# Fitting a minibinder to rhodocoxin

This site on bacterial rhodocoxin poses a mixed chemical problem: a glutamate-rich helix lies beside a loop rich in sulfur-containing residues. A binder must accommodate negative charges, nonpolar side chains and exposed backbone together.

Target sequence: MPQITYIDSDGNKHQVELPLGATIMEGAVQNDIKGIIAECGGSCMCATCHCYIAEDYLDKLPEMEEEEDEMLEGAVAPRTERSRLGCQVRISNALDGLVVEIPQEQ

Starting 80-residue minibinder: GLSIRERNLIRLKRLTRRVFNFMREEGYHRILSEIDRRERELNRARSLEEVRDMLRELAEKTGEVYFKDLLRIARKWAAQ

Folding the sequences together gives this model.
């Protein structure tokens, strides 16, 4: 199973193993990672699963769909090139070792 | 063609309708009549500023994060 490191909203690191096809958001919620709200439960109806992807993994992510791109404009924390909605990124073997940073605000 | 502002108005209306439908499906019974009334207002809106103002009122009245997120989008797009 791929290993993912979450840096929570307080800066604490959590290393977890996630099954293939689980989302970043699901992994954070299931492991009680501080700072992710995921109000809509992964329906891409809110920006409260906003997270920052480690730069060296950006080229391994699925392409961002139009709804995700638009909804990211509603995030409280600043949008950068590292920004994704955590419910839209499914864990693959290519993402083994991924570091995900949870914004201080949602 | 449509201007950037006309395209963004269409996009914002679509996003807002999707949120309204999601809330109906999830059983936000407390605000369903408000959502129905506001959807009629949304359909009549002719500018980003009108939708922004509607979303501000919804966010203030309901406290729902969905409208706060949409309001941030509306503010950014209306400022362009």
């Amino acid at each position: 199973m791929p290993q993912i490191t979450y840096i929570d909203s307080d800066g604490n690191k959590h290393q977890v193993e996630l099954p293939l096809g689980a989302t970043i958001m699901e992994g954070a919620v299931q492991n009680d990672i501080k700072g992710i709200i995921a109000e809509c439960g992964g329906s891409c109806m809110c920006a409260t699963c906003h997270c920052y992807i480690a730069e060296d993994y950006l080229d391994k992510l699925p392409e961002m769909e139009e709804e995700e791109d638009e909804m990211l404009e509603g995030a409280v924390a600043p949008r950068t090139e590292r920004s994704r909605l955590g419910c839209q990124v499914r864990i693959s073997n290519a993402l083994d070792g991924l570091v995900v940073e949870i914004p201080q605000e949602q | 063609g449509l201007s950037i502002r006309e395209r963004n108005l269409i996009r914002l209306k679509r996003l807002t309708r999707r949120v309204f439908n999601f809330m109906r499906e999830e059983g936000y019974h407390r605000i369903l009549s408000e959502i129905d009334r506001r959807e009629r207002e949304l359909n009549r809106a002719r500018s980003l500023e009108e939708v922004r103002d509607m979303l501000r009122e919804l966010a203030e009245k309901t406290g729902e994060v969905y409208f706060k997120d949409l309001l941030r989008i509306a503010r950014k797009w209306a400022a362009q």

Every structure and outcome here reflects a computational prediction of the interface, and none comes from a laboratory. Each design is made from and compared with the parent sequence, meaning the best one so far. Substitutions are always in the binder.

## Where helix 4 meets the target

Problem: Binder I73 rests against target M71, E73 and G74. Is the I73F variant predicted to be a poorer binder than the parent sequence?

Solution: Yes, far poorer, so I73 stays. No reliable bound pose emerges, perhaps because the ring needs more room than isoleucine does.

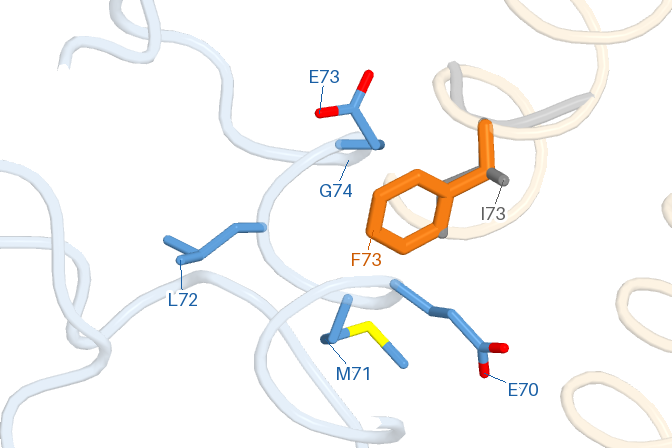
I73F is overlaid on the parent's pose near target M71, E73 and G74, with the old side chain gray, the new one orange and target residues blue. Each close-up shows one of several predicted models, with close polar atoms joined by dashes; a bond that most other predictions lack is treated as absent in the text.

Problem: Binder R72 touches target G74 and V76, hydrogen-bonding to the glycine's backbone. Binder I73 meets target M71, E73 and G74, and W77 meets target E70. Is predicted binding lower or higher after R72Y, I73D and W77R?

Solution: Much lower, and all are discarded. The binder cannot be placed confidently. Putting aspartate beside an acidic helix may be costly, but no substitution is isolated.

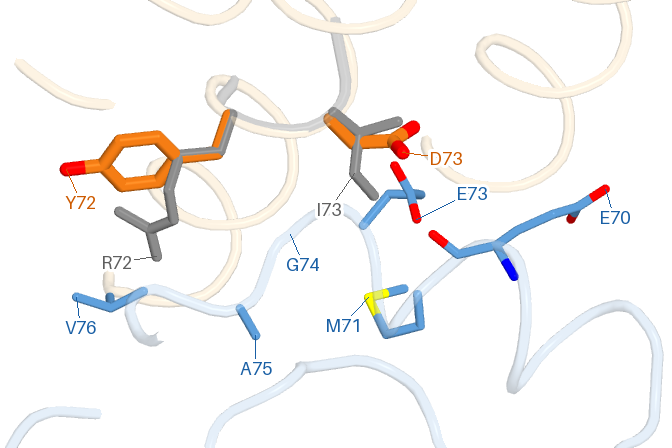
R72Y and I73D are overlaid on the parent's pose near target E73, G74 and V76.

Problem: Binder F22 covers target C40, S43 and M45, while D69 and R72 hydrogen-bond to the target backbone at A47 and G74, respectively. Is a design with F22I, D69H and R72S a stronger or weaker predicted binder?

Solution: Weaker, so the parent stays. H69 hydrogen-bonds to target E39 and touches C46, but I22 reaches only target M45 and S72 merely grazes G74. The two smaller side chains probably sacrifice useful packing.

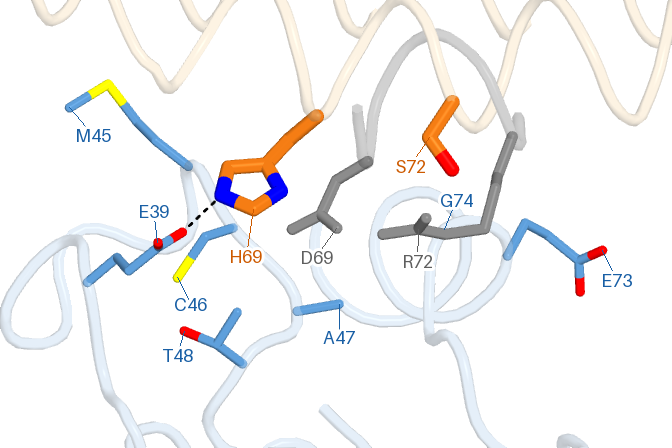
D69H and R72S appear with target E39, C46 and G74.

Problem: Binder K68 has no steady target contact. For someone deciding whether to order K68R, is it expected to bind better or worse than the parent sequence?

Solution: Better, and K68R is carried forward. R68 hydrogen-bonds to the backbone of target Q106, plausibly through arginine's longer reach, and binder R72 gains a bond to the backbone of target A75.

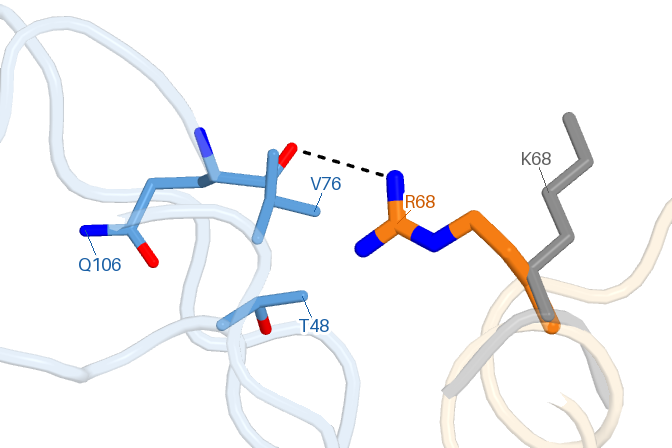
K68R appears with target T48, V76 and Q106.

Problem: Binder D69 hydrogen-bonds to the backbone of target A47. Is D69T modelled as a poorer binder?

Solution: No, a better one, and D69T joins the parent sequence. T69 nestles against target C46 and G74, although both newly gained backbone bonds disappear. A compact, neutral side chain probably costs less to bury here than a carboxylate.

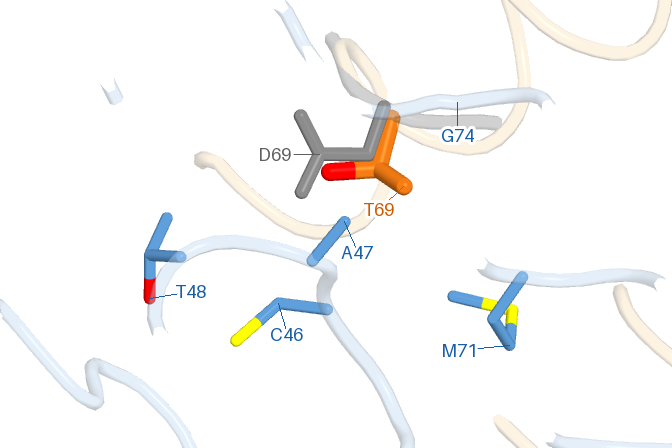
D69T appears with target C46, A47 and G74.

Problem: Binder S33, on helix 2, has no steady target contact; T69 touches target C46 and G74, and I73 touches target M71, E73 and G74. Is computed binding lower or higher after S33D, T69Q and I73V?

Solution: Lower, so none is kept. Q69 touches target C46 and A47 and bonds to the latter's backbone, but V73 retains only target E73. Either valine's lost packing or glutamine's length could be responsible.

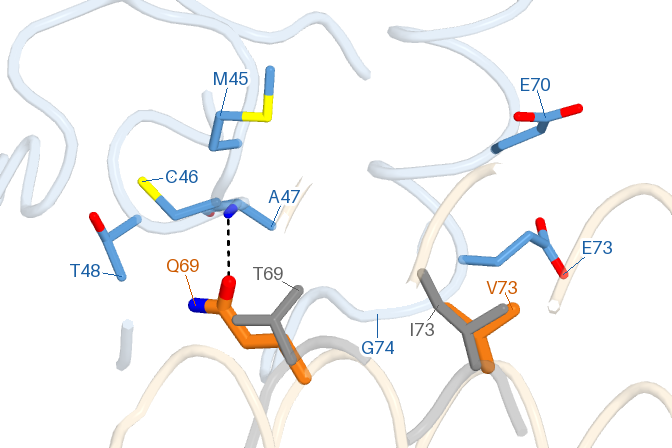
T69Q and I73V appear with target C46, A47 and E73.

## Helix 1 and the interface rim

Problem: Binder R18 lies against target M45 and E67. Is R18Y predicted to be a stronger or weaker binder?

Solution: Weaker, and R18 stays. Y18 touches the same residues, while binder R11 loses its salt bridge to target E66 and binder Y66 its bond to the target E39 backbone. The rigid ring may shift the fit, though the cause is unclear.

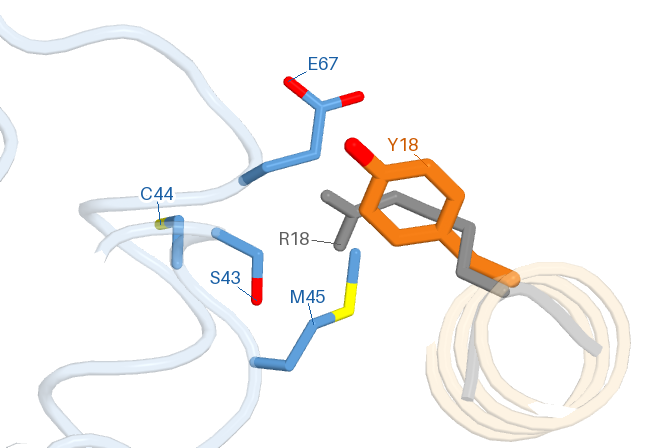
R18Y appears with target M45 and E67.

Problem: Binder R75, on helix 4, makes no steady target contact. If one orders R75E, should one expect better or worse binding?

Solution: Neither; predicted binding is about the same, and the parent stays. E75 also lacks a steady partner. The two interactions lost with R18Y vanish here too, so their loss alone is unlikely to explain that design's decline.

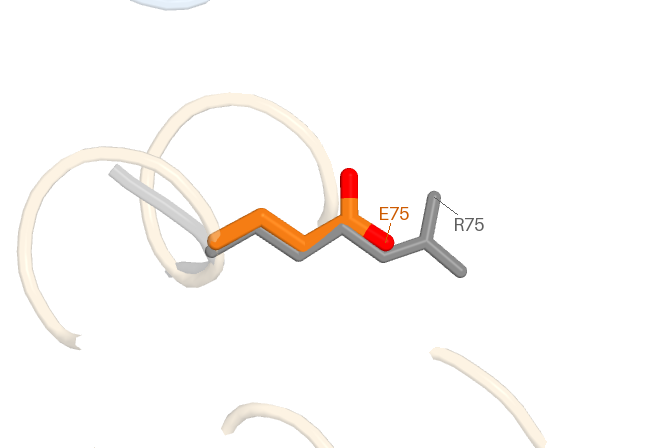
R75E is shown with no target residue close enough to draw.

Problem: Binder R18 touches target M45 and E67, F22 covers target C40, S43 and M45, and K76 touches target E73 and bonds to its backbone. Do R18P, F22V and K76E make a poorer predicted binder?

Solution: Yes, far poorer, and all are dropped. No dependable pose is found. Proline may disrupt helix 1, valine may lose packing and glutamate may repel target E73, but these effects cannot be separated.

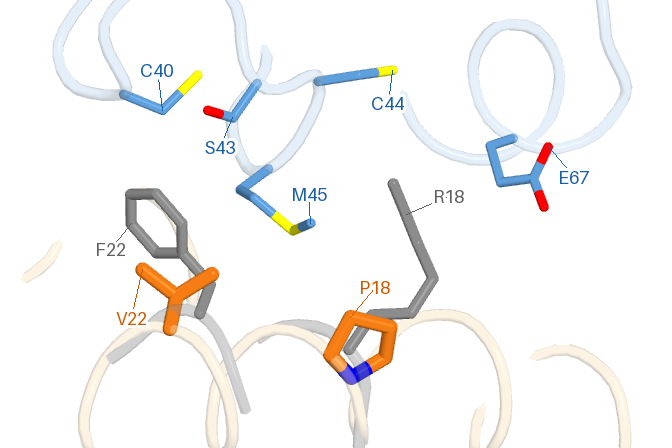
R18P and F22V are overlaid on the parent's pose near target C40, M45 and E67.

Problem: Binder R11 forms salt bridges with target E66 and E70, R18 touches target M45 and E67, and V65 touches target E39. Is modelled binding lower or higher after R11K, R18L and V65I?

Solution: Neither; it is essentially the same, so the parent remains. K11 only rests against target E70, L18 keeps target M45, and I65 adds target T48. The lost contacts may be dispensable, or offset by the new packing.

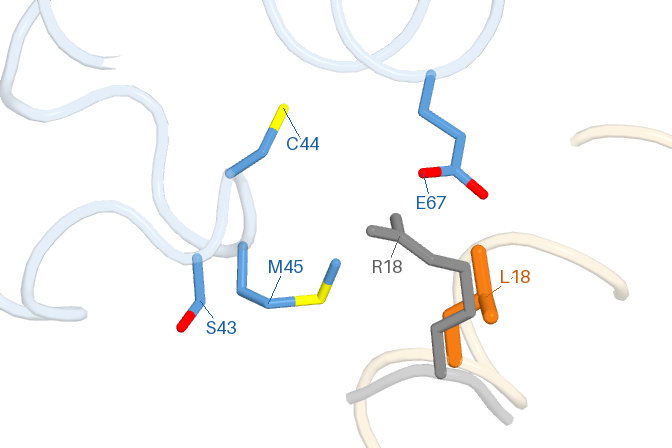
R18L appears with target M45 and E67.

## Across the cysteine loop and acidic helix

Problem: Binder Y66 hydrogen-bonds to the backbone of target E39 and covers C40, M45 and C46. Is Y66R a stronger or weaker predicted binder?

Solution: Neither, about on par, and Y66 stays. R66 touches target C40 and M45 and bonds to the C40 backbone. Gains elsewhere, including a salt bridge from binder R68 to target E39, may balance the lost contacts.

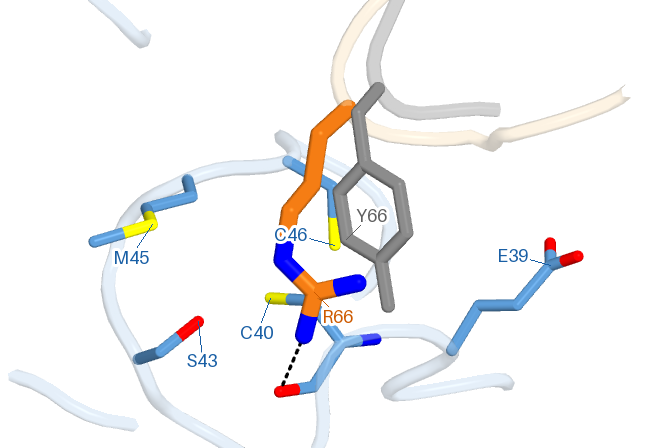
Y66R appears with target E39, C40 and M45.

Problem: Binder S33 and A78 lack steady target contacts, while T69 meets target C46 and G74. As a candidate to order, is a design with S33P, T69Q and A78V expected to bind better or worse?

Solution: Worse; predicted binding drops, and none is kept. Q69 touches target C46 and bonds to the A47 backbone, while P33 and V78 find no steady partner. Glutamine is again a suspect, though proline could also disturb helix 2.

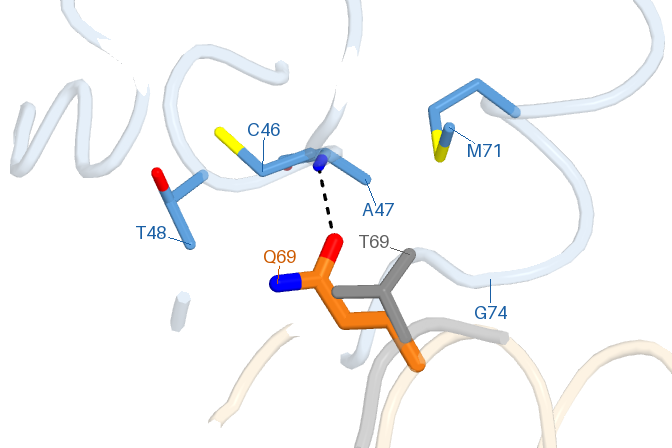
T69Q appears with target C46, A47 and G74.

Problem: Binder R14 forms salt bridges with target E66 and E70; binder I10 and A78 have no steady target contacts. Do I10A, R14Y and A78M give a poorer predicted binder?

Solution: No, a better one, and all three enter the parent sequence. Y14 lies against target E67 and hydrogen-bonds to it. Binder R18 gains a backbone bond to target C44, and K76 trades its backbone bond for a salt bridge with target E73. A10 and M78 make no steady contact, but indirect contributions remain possible.

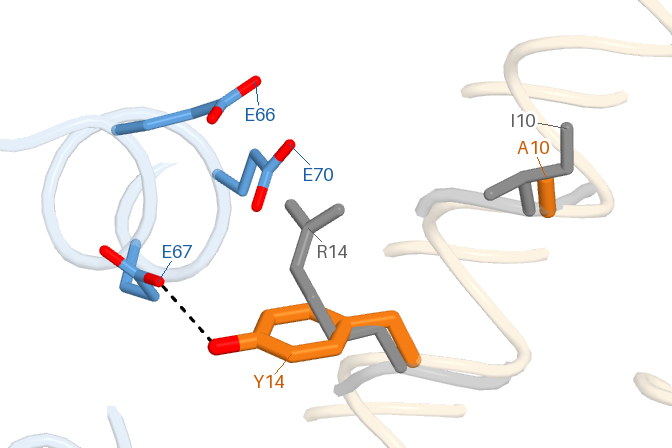
R14Y and I10A appear with target E66, E67 and E70.

Problem: Binder R72 touches target G74 and V76 and bonds to the G74 backbone. Is predicted binding lower or higher after R72F?

Solution: Lower, so R72 stays. F72 keeps the packing but cannot donate the hydrogen bond, a likely cost. Binder K76 also loses its salt bridge to target E73.

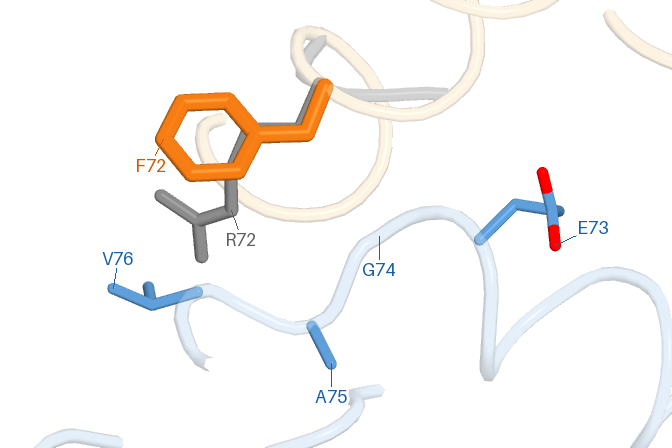
R72F appears with target G74 and V76.

Problem: Binder T69 sits against target C46 and G74. Is T69N modelled as a stronger or weaker binder?

Solution: Weaker, and it is dropped. N69 only brushes target C46, A47, T48 and G74. Neutrality alone seems insufficient; threonine's branched shape and methyl group probably fit more snugly.

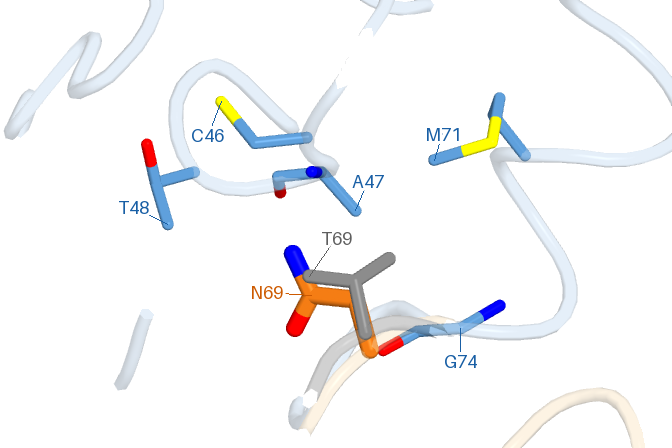
T69N appears with target C46, A47, T48 and G74.

Problem: Binder Y14 touches and hydrogen-bonds to target E67. Before ordering Y14F, should one expect better or worse binding?

Solution: Neither; the prediction is about the same, and Y14 stays. F14 still lies against target E67, which gains a salt bridge from binder R11. The ring may therefore matter more than the hydroxyl.

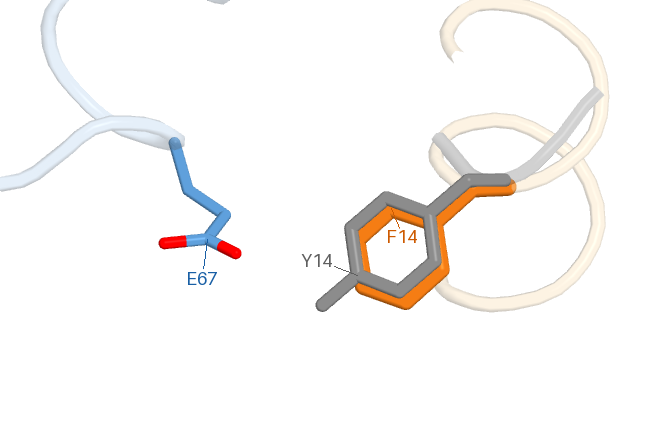
Y14F appears with target E67.

Problem: Binder T69 contacts target C46 and G74. Is T69F predicted to be a poorer binder than the parent sequence?

Solution: Yes, far poorer, so T69 stays. F69 touches target C46 and T48 but leaves G74, and binder Y66 loses its backbone bond to target E39. The ring is probably too bulky here.

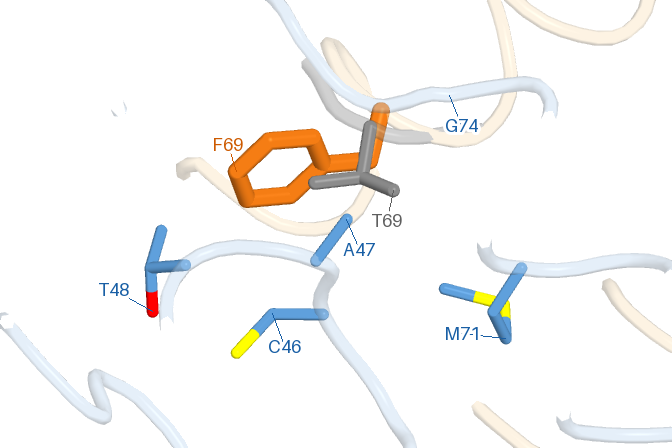
T69F appears with target C46, T48 and G74.

## The whole interface

The best design carries I10A, R14Y, K68R, D69T and A78M. It is predicted to bind far better than the start, with a confidently modelled interface.

Final sequence: GLSIRERNLARLKYLTRRVFNFMREEGYHRILSEIDRRERELNRARSLEEVRDMLRELAEKTGEVYFRTLLRIARKWMAQ

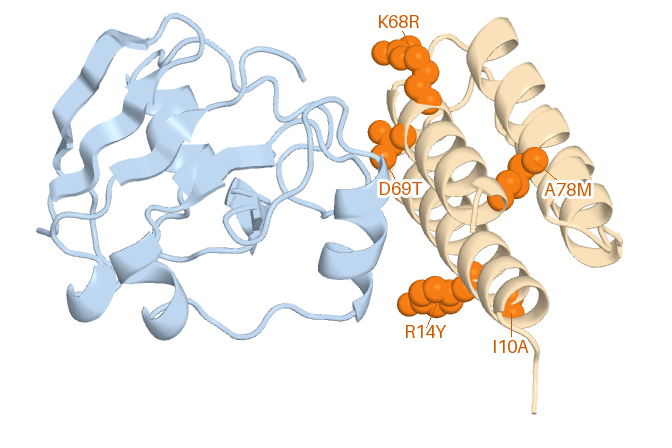
The final complex shows the target in pale blue and the binder in pale orange, with substituted side chains as orange spheres.

The predictions favor a close fit along binder helix 4: compact threonine at 69 against target C46 and G74, isoleucine at 73 against target M71, E73 and G74, and arginine at 72 to bond with the target backbone. They also prefer arginine to lysine at 68, although its contact does not persist.

On helix 1, they favor keeping F22 over target M45 and an aromatic ring at 14 against target E67, though the evidence for both rests on combined substitutions. Binder R11 and K76 complement the acidic helix, but individual salt bridges appear negotiable, and binder position 66 accepts tyrosine or arginine.

The predictions disfavor phenylalanine at binder positions 69, 72 and 73, tyrosine at 18 and asparagine at 69. Less directly, they argue against glutamine at 69, proline within helices and acidic side chains facing the target's glutamates.